# Reading a minibinder's interface with a MaoC-like protein

The surface covered by this binder lies on a bacterial MaoC-like domain-containing protein. It comprises a helical patch bearing tryptophan, tyrosine and lysines, several proline-containing loops, and a strand with positively charged side chains. The binder is a helical miniprotein of 86 residues.

Target sequence: MEKPYSTEIENIEDLDKYLGKEIGISKWFNMSQDKVNEFAELTEDKQWIHIDQEKAAKYSPYKKTIAHGFHVLSYASQVVFQTLKINNIALAVNYGLEKVRFPNATPAESKFRGRVSLIKIEKVTGGAKYTFKIIFEVDGEIKPVCVAETISLIYSLPS

Starting binder sequence: HPPLNEDQQHAKDWVDLRLAQMADDGTDPAVVQEIEDAVLDGIYAGKSGSDILDAVEQIMDDNGLEVDAPYQFSRRDLEWLREILN

Every structure and outcome here came from computer prediction, and none was measured in an experiment.

In the starting model, the binder's helix 1 ran from target Y59, which met binder E6, D7, H10 and W14, across to target R101, which paired with binder D24. Binder Y71 and Q72, in a loop, reached target R101, P103 and K143. Helix 4 placed binder R76, W80, E83 and I84 along the target's Y59–K63 stretch. Each mutant was compared with the parent, meaning the best design up to that point.

## 1. E6R/R18Y/Y71F

The predicted outcome of E6R/R18Y/Y71F for engagement of the target was essentially no change. Binder R6 lay against target Y59 as the glutamate had, and F71 kept the packing on target R101 and P103, suggesting that the ring mattered more than its hydroxyl. Y18 gave up arginine's hydrogen bond to target Y62 and only grazed P61 and Y62, but it also removed a positive charge near target K143.

Elsewhere, binder R76 gained a hydrogen bond to target N104 and W80 one to the S60 backbone, while Q21 lost its bond to the F102 backbone. Gains and losses may have cancelled. The parent was kept.

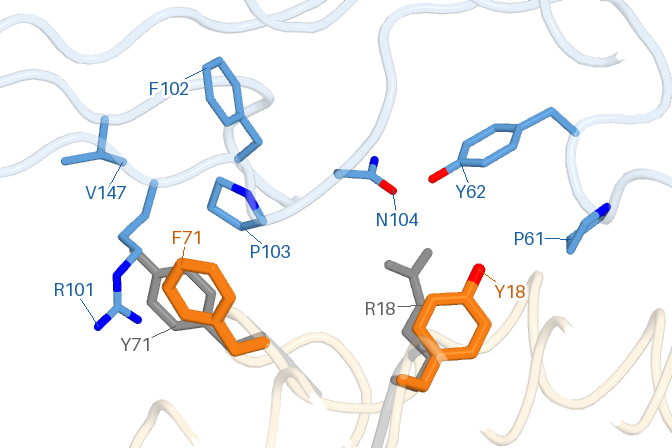
Binder changes Y71F and R18Y near target P61, Y62, R101 and P103, with old side chains in gray, new ones in orange and target residues in blue. Throughout, dashed lines are the polar contacts of just the one model drawn; some don't hold up in repeat predictions, and the text doesn't count them.

## 2. D68E

Under D68E, the predicted affinity moved downward. Binder D68 sat in the loop, at the fringe of target K143, and with glutamate there the complex could no longer be modelled reliably. So slight a contact does not explain the loss. The charge was preserved, so the longer side chain may have suited the loop's shape less well. The change was dropped.

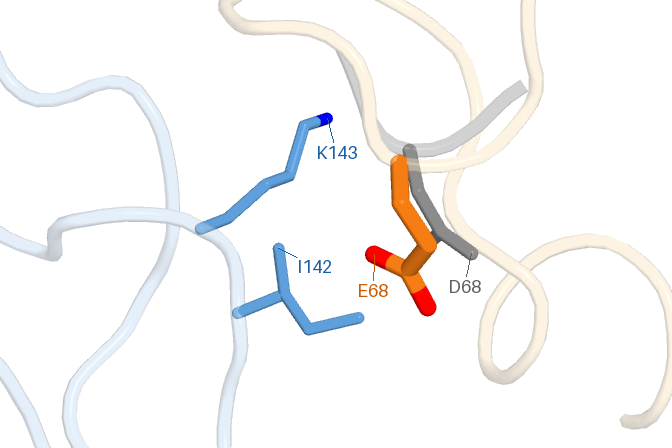
Binder change D68E beside target I142 and K143.

## 3. D7T/P70A/S74F

The verdict on D7T/P70A/S74F was greatly reduced predicted binding. Binder D7 had formed a salt bridge with target K58 and a hydrogen bond to Y59, while P70 and S74 had only brushed target K143. The mutant had no dependable bound arrangement. Threonine removed a charge, alanine loosened a proline-stiffened loop and phenylalanine added bulk, so any of them could have contributed. None was kept.

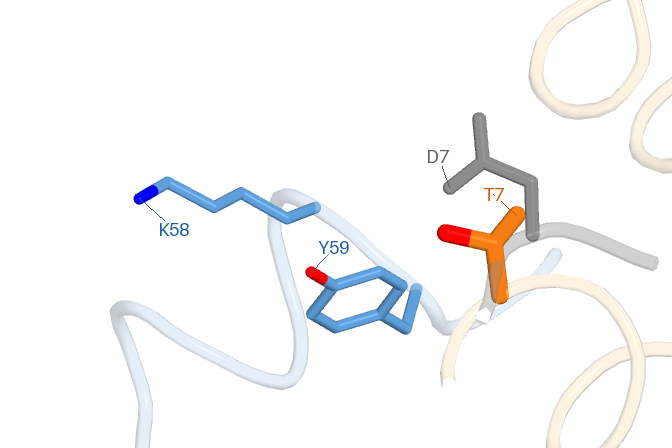
Binder change D7T beside target K58 and Y59.

## 4. E83S

For E83S, the affinity prediction came back flat. Binder E83, on helix 4, had formed a salt bridge with target K63, whereas the short, neutral serine made no lasting contact. That bridge apparently contributed little, as is common when water competes for both charges. The parent stayed in place.

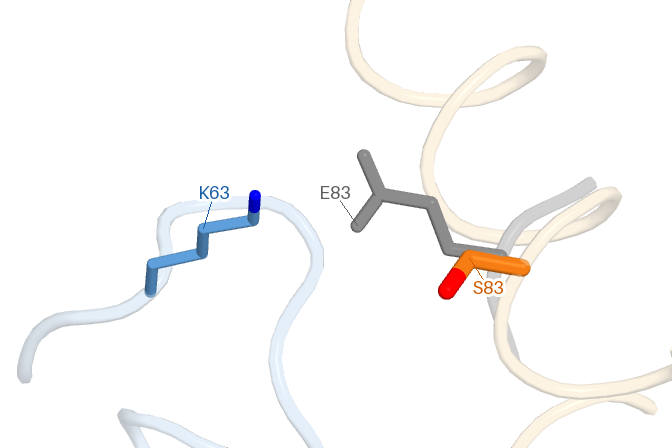
Binder change E83S beside target K63.

## 5. H10Y

H10Y was predicted to make the binder more potent than its parent. Histidine at this helix 1 position had rested against target W48 and Y59. Tyrosine kept both partners, added packing against target K55 and also hydrogen-bonded to it. A longer aromatic side chain with a polar tip plausibly suits a patch where rings lie beside a lysine.

The gain came even though binder Q21 lost its bond to the target F102 backbone and D24 its salt bridge with R101. Binder R18 also no longer sat close to target K143, which may have eased repulsion. H10Y was carried forward as the new parent.

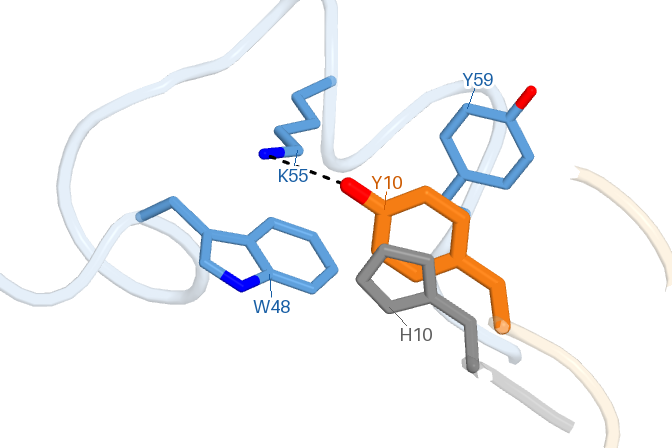
Binder change H10Y among target W48, K55 and Y59.

## 6. R75Q

No effect on affinity was expected from R75Q. Neither arginine nor glutamine at this helix 4 position held a contact with the target, although the neighboring binder R76 did. Adjacent residues in a helix point in different directions, which probably explains why this charge could be removed without cost. The change was not retained.

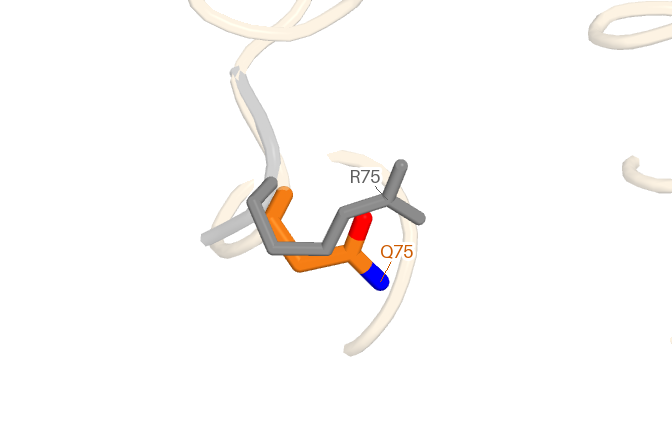
Binder change R75Q, with no target residue near enough to be drawn.

## 7. Y44R/D61E/A69G

Y44R/D61E/A69G left predicted engagement of the target about where it was. Binder positions 44 and 61, on helices 2 and 3, made no persistent contact before or after. In the loop, A69 had skimmed target K143, and G69 formed a hydrogen bond to it through its backbone. That new bond brought no net gain in this combination, and the H10Y parent remained.

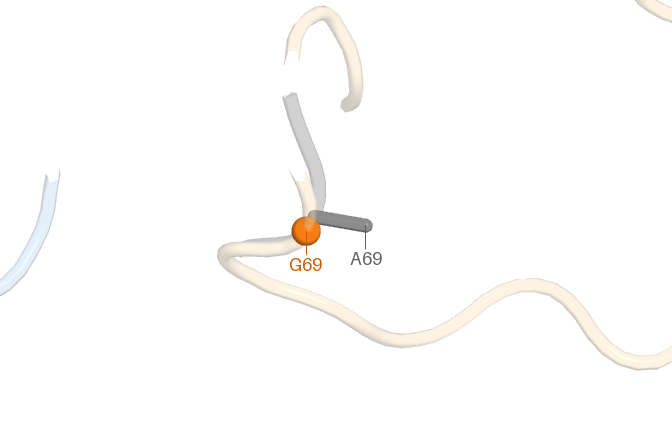
Binder change A69G, with no target residue near enough to be drawn.

## 8. E6H/R18K/S74A

With E6H/R18K/S74A, the computed affinity fell sharply. In the parent, binder E6 had packed against and hydrogen-bonded to target Y59, R18 had hydrogen-bonded to target Y62, and S74 had lain at the edge of target K143. The mutant could not be placed on the target with confidence.

Mutant 1 had tolerated other replacements at positions 6 and 18, which cast some suspicion on S74A. A loop serine can steady the nearby backbone with its hydroxyl, but this change was not tested alone. All three were discarded.

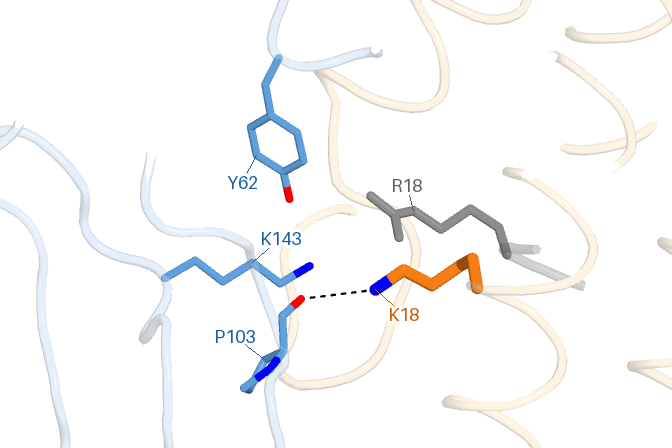
Binder change R18K near target Y62, P103 and K143.

## 9. D68E/S74M/I84V

D68E/S74M/I84V was judged to weaken predicted binding severely. Binder D68 and S74 had made only glancing contact with target K143, while I84 had leaned on target Y59. No convincing complex emerged. D68E had already been unfavorable alone, and S74 had again been replaced, so the loop was a plausible source of trouble. The cost of shortening I84 could not be separated out. The parent was unchanged.

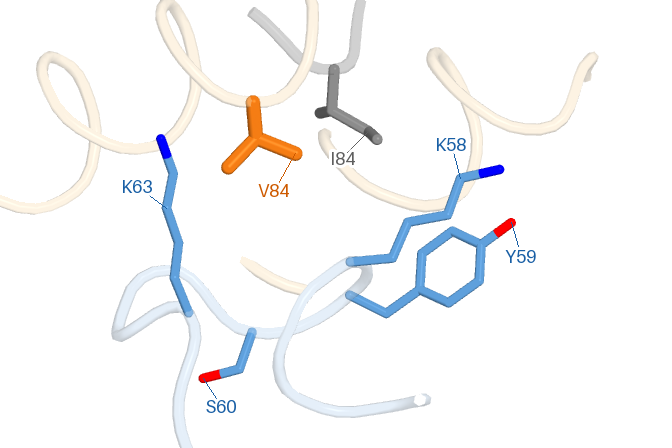
Binder change I84V, laid onto the earlier design's pose, near target K58, Y59, S60 and K63.

## 10. W14V/W80S

The affinity prediction for W14V/W80S pointed steeply down. The binder's tryptophans had converged on one target segment from different helices. W14 had covered target S60, P61 and Y62 and hydrogen-bonded to the Y59 backbone, while W80 had covered Y59, S60 and P61 and bonded to the K58 backbone.

Tryptophan offers a broad face for packing against proline and an NH group for backbone carbonyls. Valine and serine cannot reproduce that combination, which probably explains why no reliable binding arrangement was found. Both tryptophans stayed in the parent.

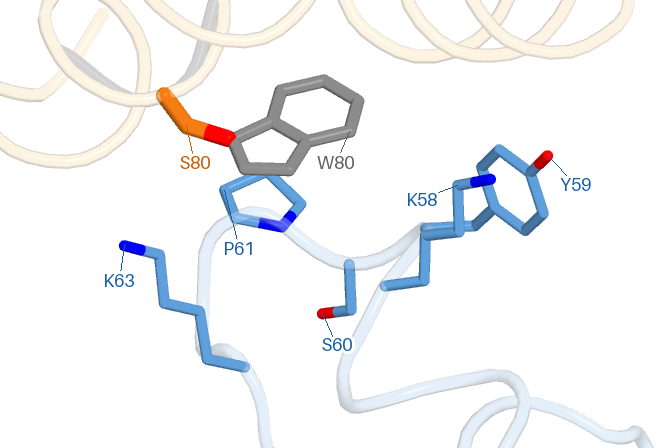
Binder change W80S, laid onto the earlier design's pose, beside target K58 through P61 and K63.

## 11. D61E/Q72G

D61E/Q72G rendered the binder more potent in the predictions. Binder position 61 remained out of contact, and G72 kept the hydrogen bond that Q72 had made to target K143 through its own backbone. Binder D68 now packed against target I142 and Q21 bonded to the P103 backbone, although R18 again approached the like charge of K143.

Glycine may have let the loop settle more closely onto the target. D61E had also appeared in the neutral mutant 7, which points toward Q72G without isolating it. Both changes entered the new parent.

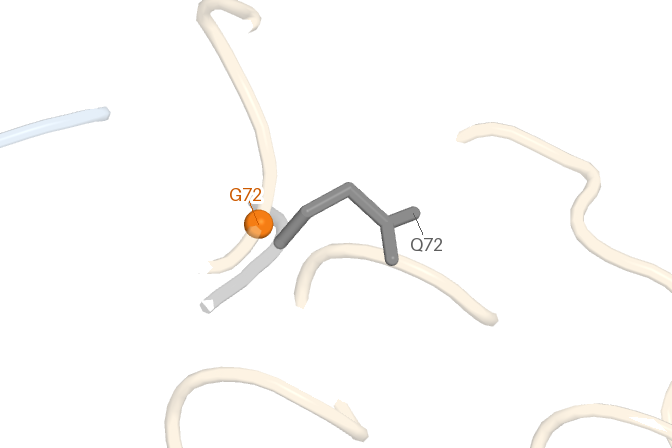
Binder change Q72G, with no target residue near enough to be drawn.

## 12. D77F

The modelled effect of D77F on affinity was strongly detrimental. Binder D77, on helix 4, had scarcely reached target P61, and phenylalanine packed against it. However, the parent's recently gained contacts, binder Q21 with target P103 and binder D68 with target I142, disappeared, as did the closeness of binder R18 to target K143. The bulky ring may have shifted the binder, gaining local contact at the expense of the wider fit. It was rejected.

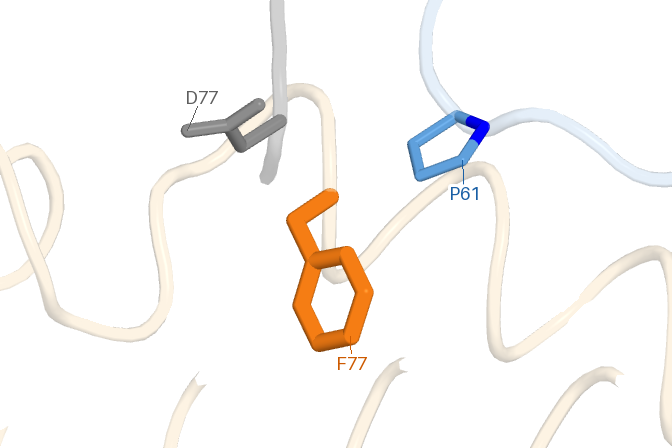
Binder change D77F beside target P61.

## 13. E6R/E83T

The outcome of E6R/E83T was a predicted loss of engagement. Binder R6 preserved both the packing and the hydrogen bond with target Y59, while T83 lost the salt bridge to target K63.

E6R and the loss of that bridge had each been tolerated on the starting design, so the contacts do not fully explain this result. Threonine's modest helix preference, or removing negative charge from both sites near a lysine-rich surface, might have mattered. The parent was retained.

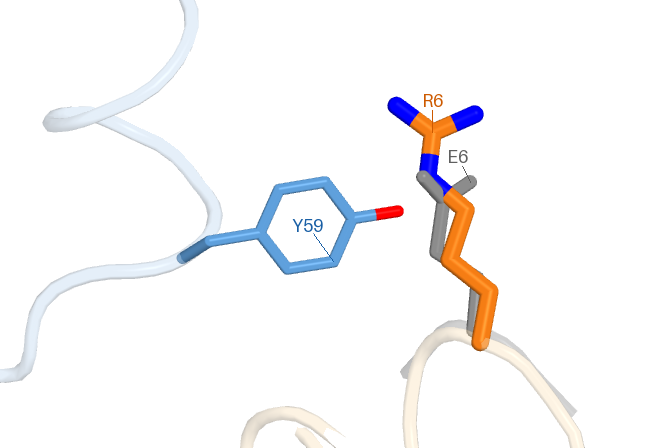
Binder change E6R beside target Y59.

## 14. W14Y/R18L/W80Y

Under W14Y/R18L/W80Y, the expected affinity dropped a long way. In this parent, binder W14 also reached target I49, W80 bonded to the backbones of target K58 and S60, and R18 bonded to target Y62. The mutant yielded no trustworthy docked structure. Tyrosine is aromatic, but its smaller ring and differently placed donor may not have matched tryptophan's fit. Leucine also removed R18's hydrogen-bonding group, so the blame could not be assigned. Nothing was carried forward.

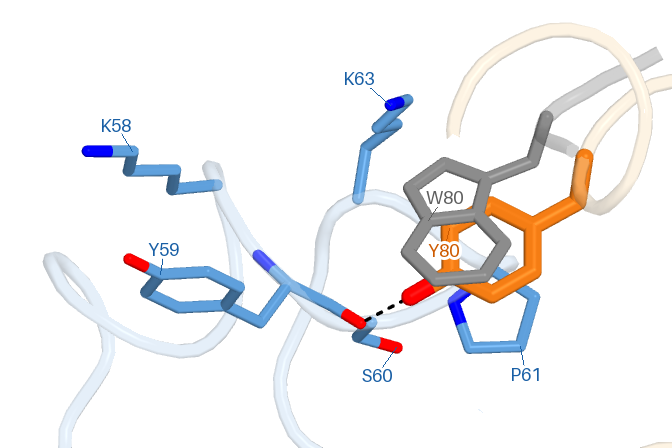
Binder change W80Y beside target K58 through P61 and K63.

## 15. D25Y

The verdict on D25Y was roughly unchanged predicted binding. Binder D25, on helix 1, had formed a salt bridge with target R101 in this parent. Tyrosine found no stable partner, and binder Q21 lost its bond to the target P103 backbone. These contacts appeared dispensable, and the parent stood.

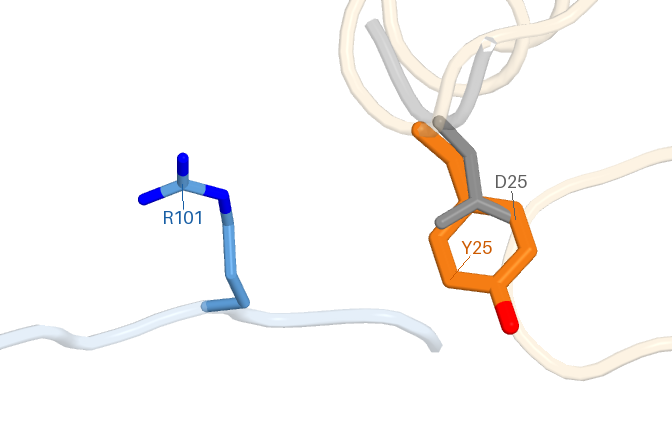
Binder change D25Y beside target R101.

## 16. D13S/D25E/L53M

For D13S/D25E/L53M, the affinity prediction went up. Binder positions 13 and 53, on helices 1 and 3, had no sustained target contact in either form. E25 kept the salt bridge with target R101 and added one with K99, presumably through glutamate's extra reach.

This was the most visible explanation, but the bridge to R101 had been dispensable in mutant 15, and the other changes could have acted through the binder's fold. All three were kept.

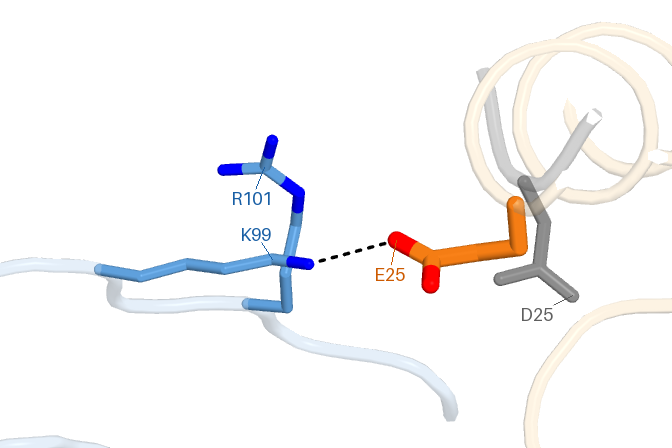
Binder change D25E beside target K99 and R101.

## The resulting design

Mutant 16 was the best design overall, carrying H10Y/D13S/D25E/L53M/D61E/Q72G. Its predicted binding was far better than that of the starting design, and its interface was modelled with confidence.

Final binder sequence: HPPLNEDQQYAKSWVDLRLAQMADEGTDPAVVQEIEDAVLDGIYAGKSGSDIMDAVEQIMEDNGLEVDAPYGFSRRDLEWLREILN

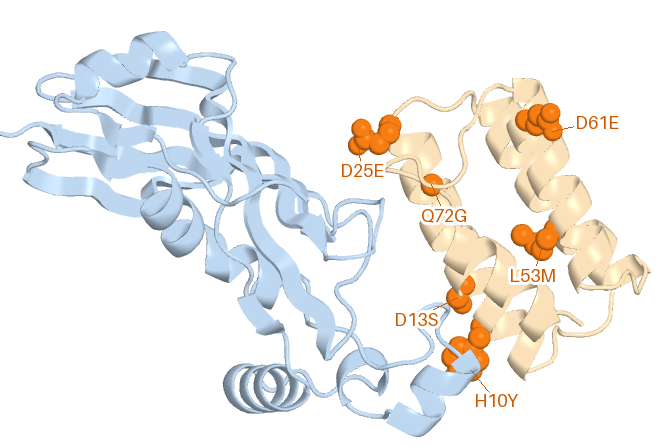
The whole final complex, with the target in pale blue, the binder in pale orange and side chains that differ from the start as orange spheres.

## What this target wants from a binder

The predictions favored tryptophans at binder positions 14 and 80, covering the target's K58–Y62 segment and bonding to its backbone, although these were only ever changed together. They favored tyrosine at position 10, against target W48, K55 and Y59, which was the only gain traced to a single change. Binder D7, R76 and I84 bordered this core, and an aromatic ring at position 71 covered target R101 and P103.

Along target I142–P144, the favored binder loop kept D68, P70 and S74 and had glycine at position 72. Glutamate at position 25 suited target K99 and R101. The support for G72 and E25 came from combined changes, and individual salt bridges at positions 25 and 83 could be lost with little predicted cost.

The predictions disfavored shrinking the tryptophan pair, lengthening D68, placing a bulky ring at position 77 and combining E6R with E83T. Every mutant that replaced S74 also fared badly, though always alongside other changes.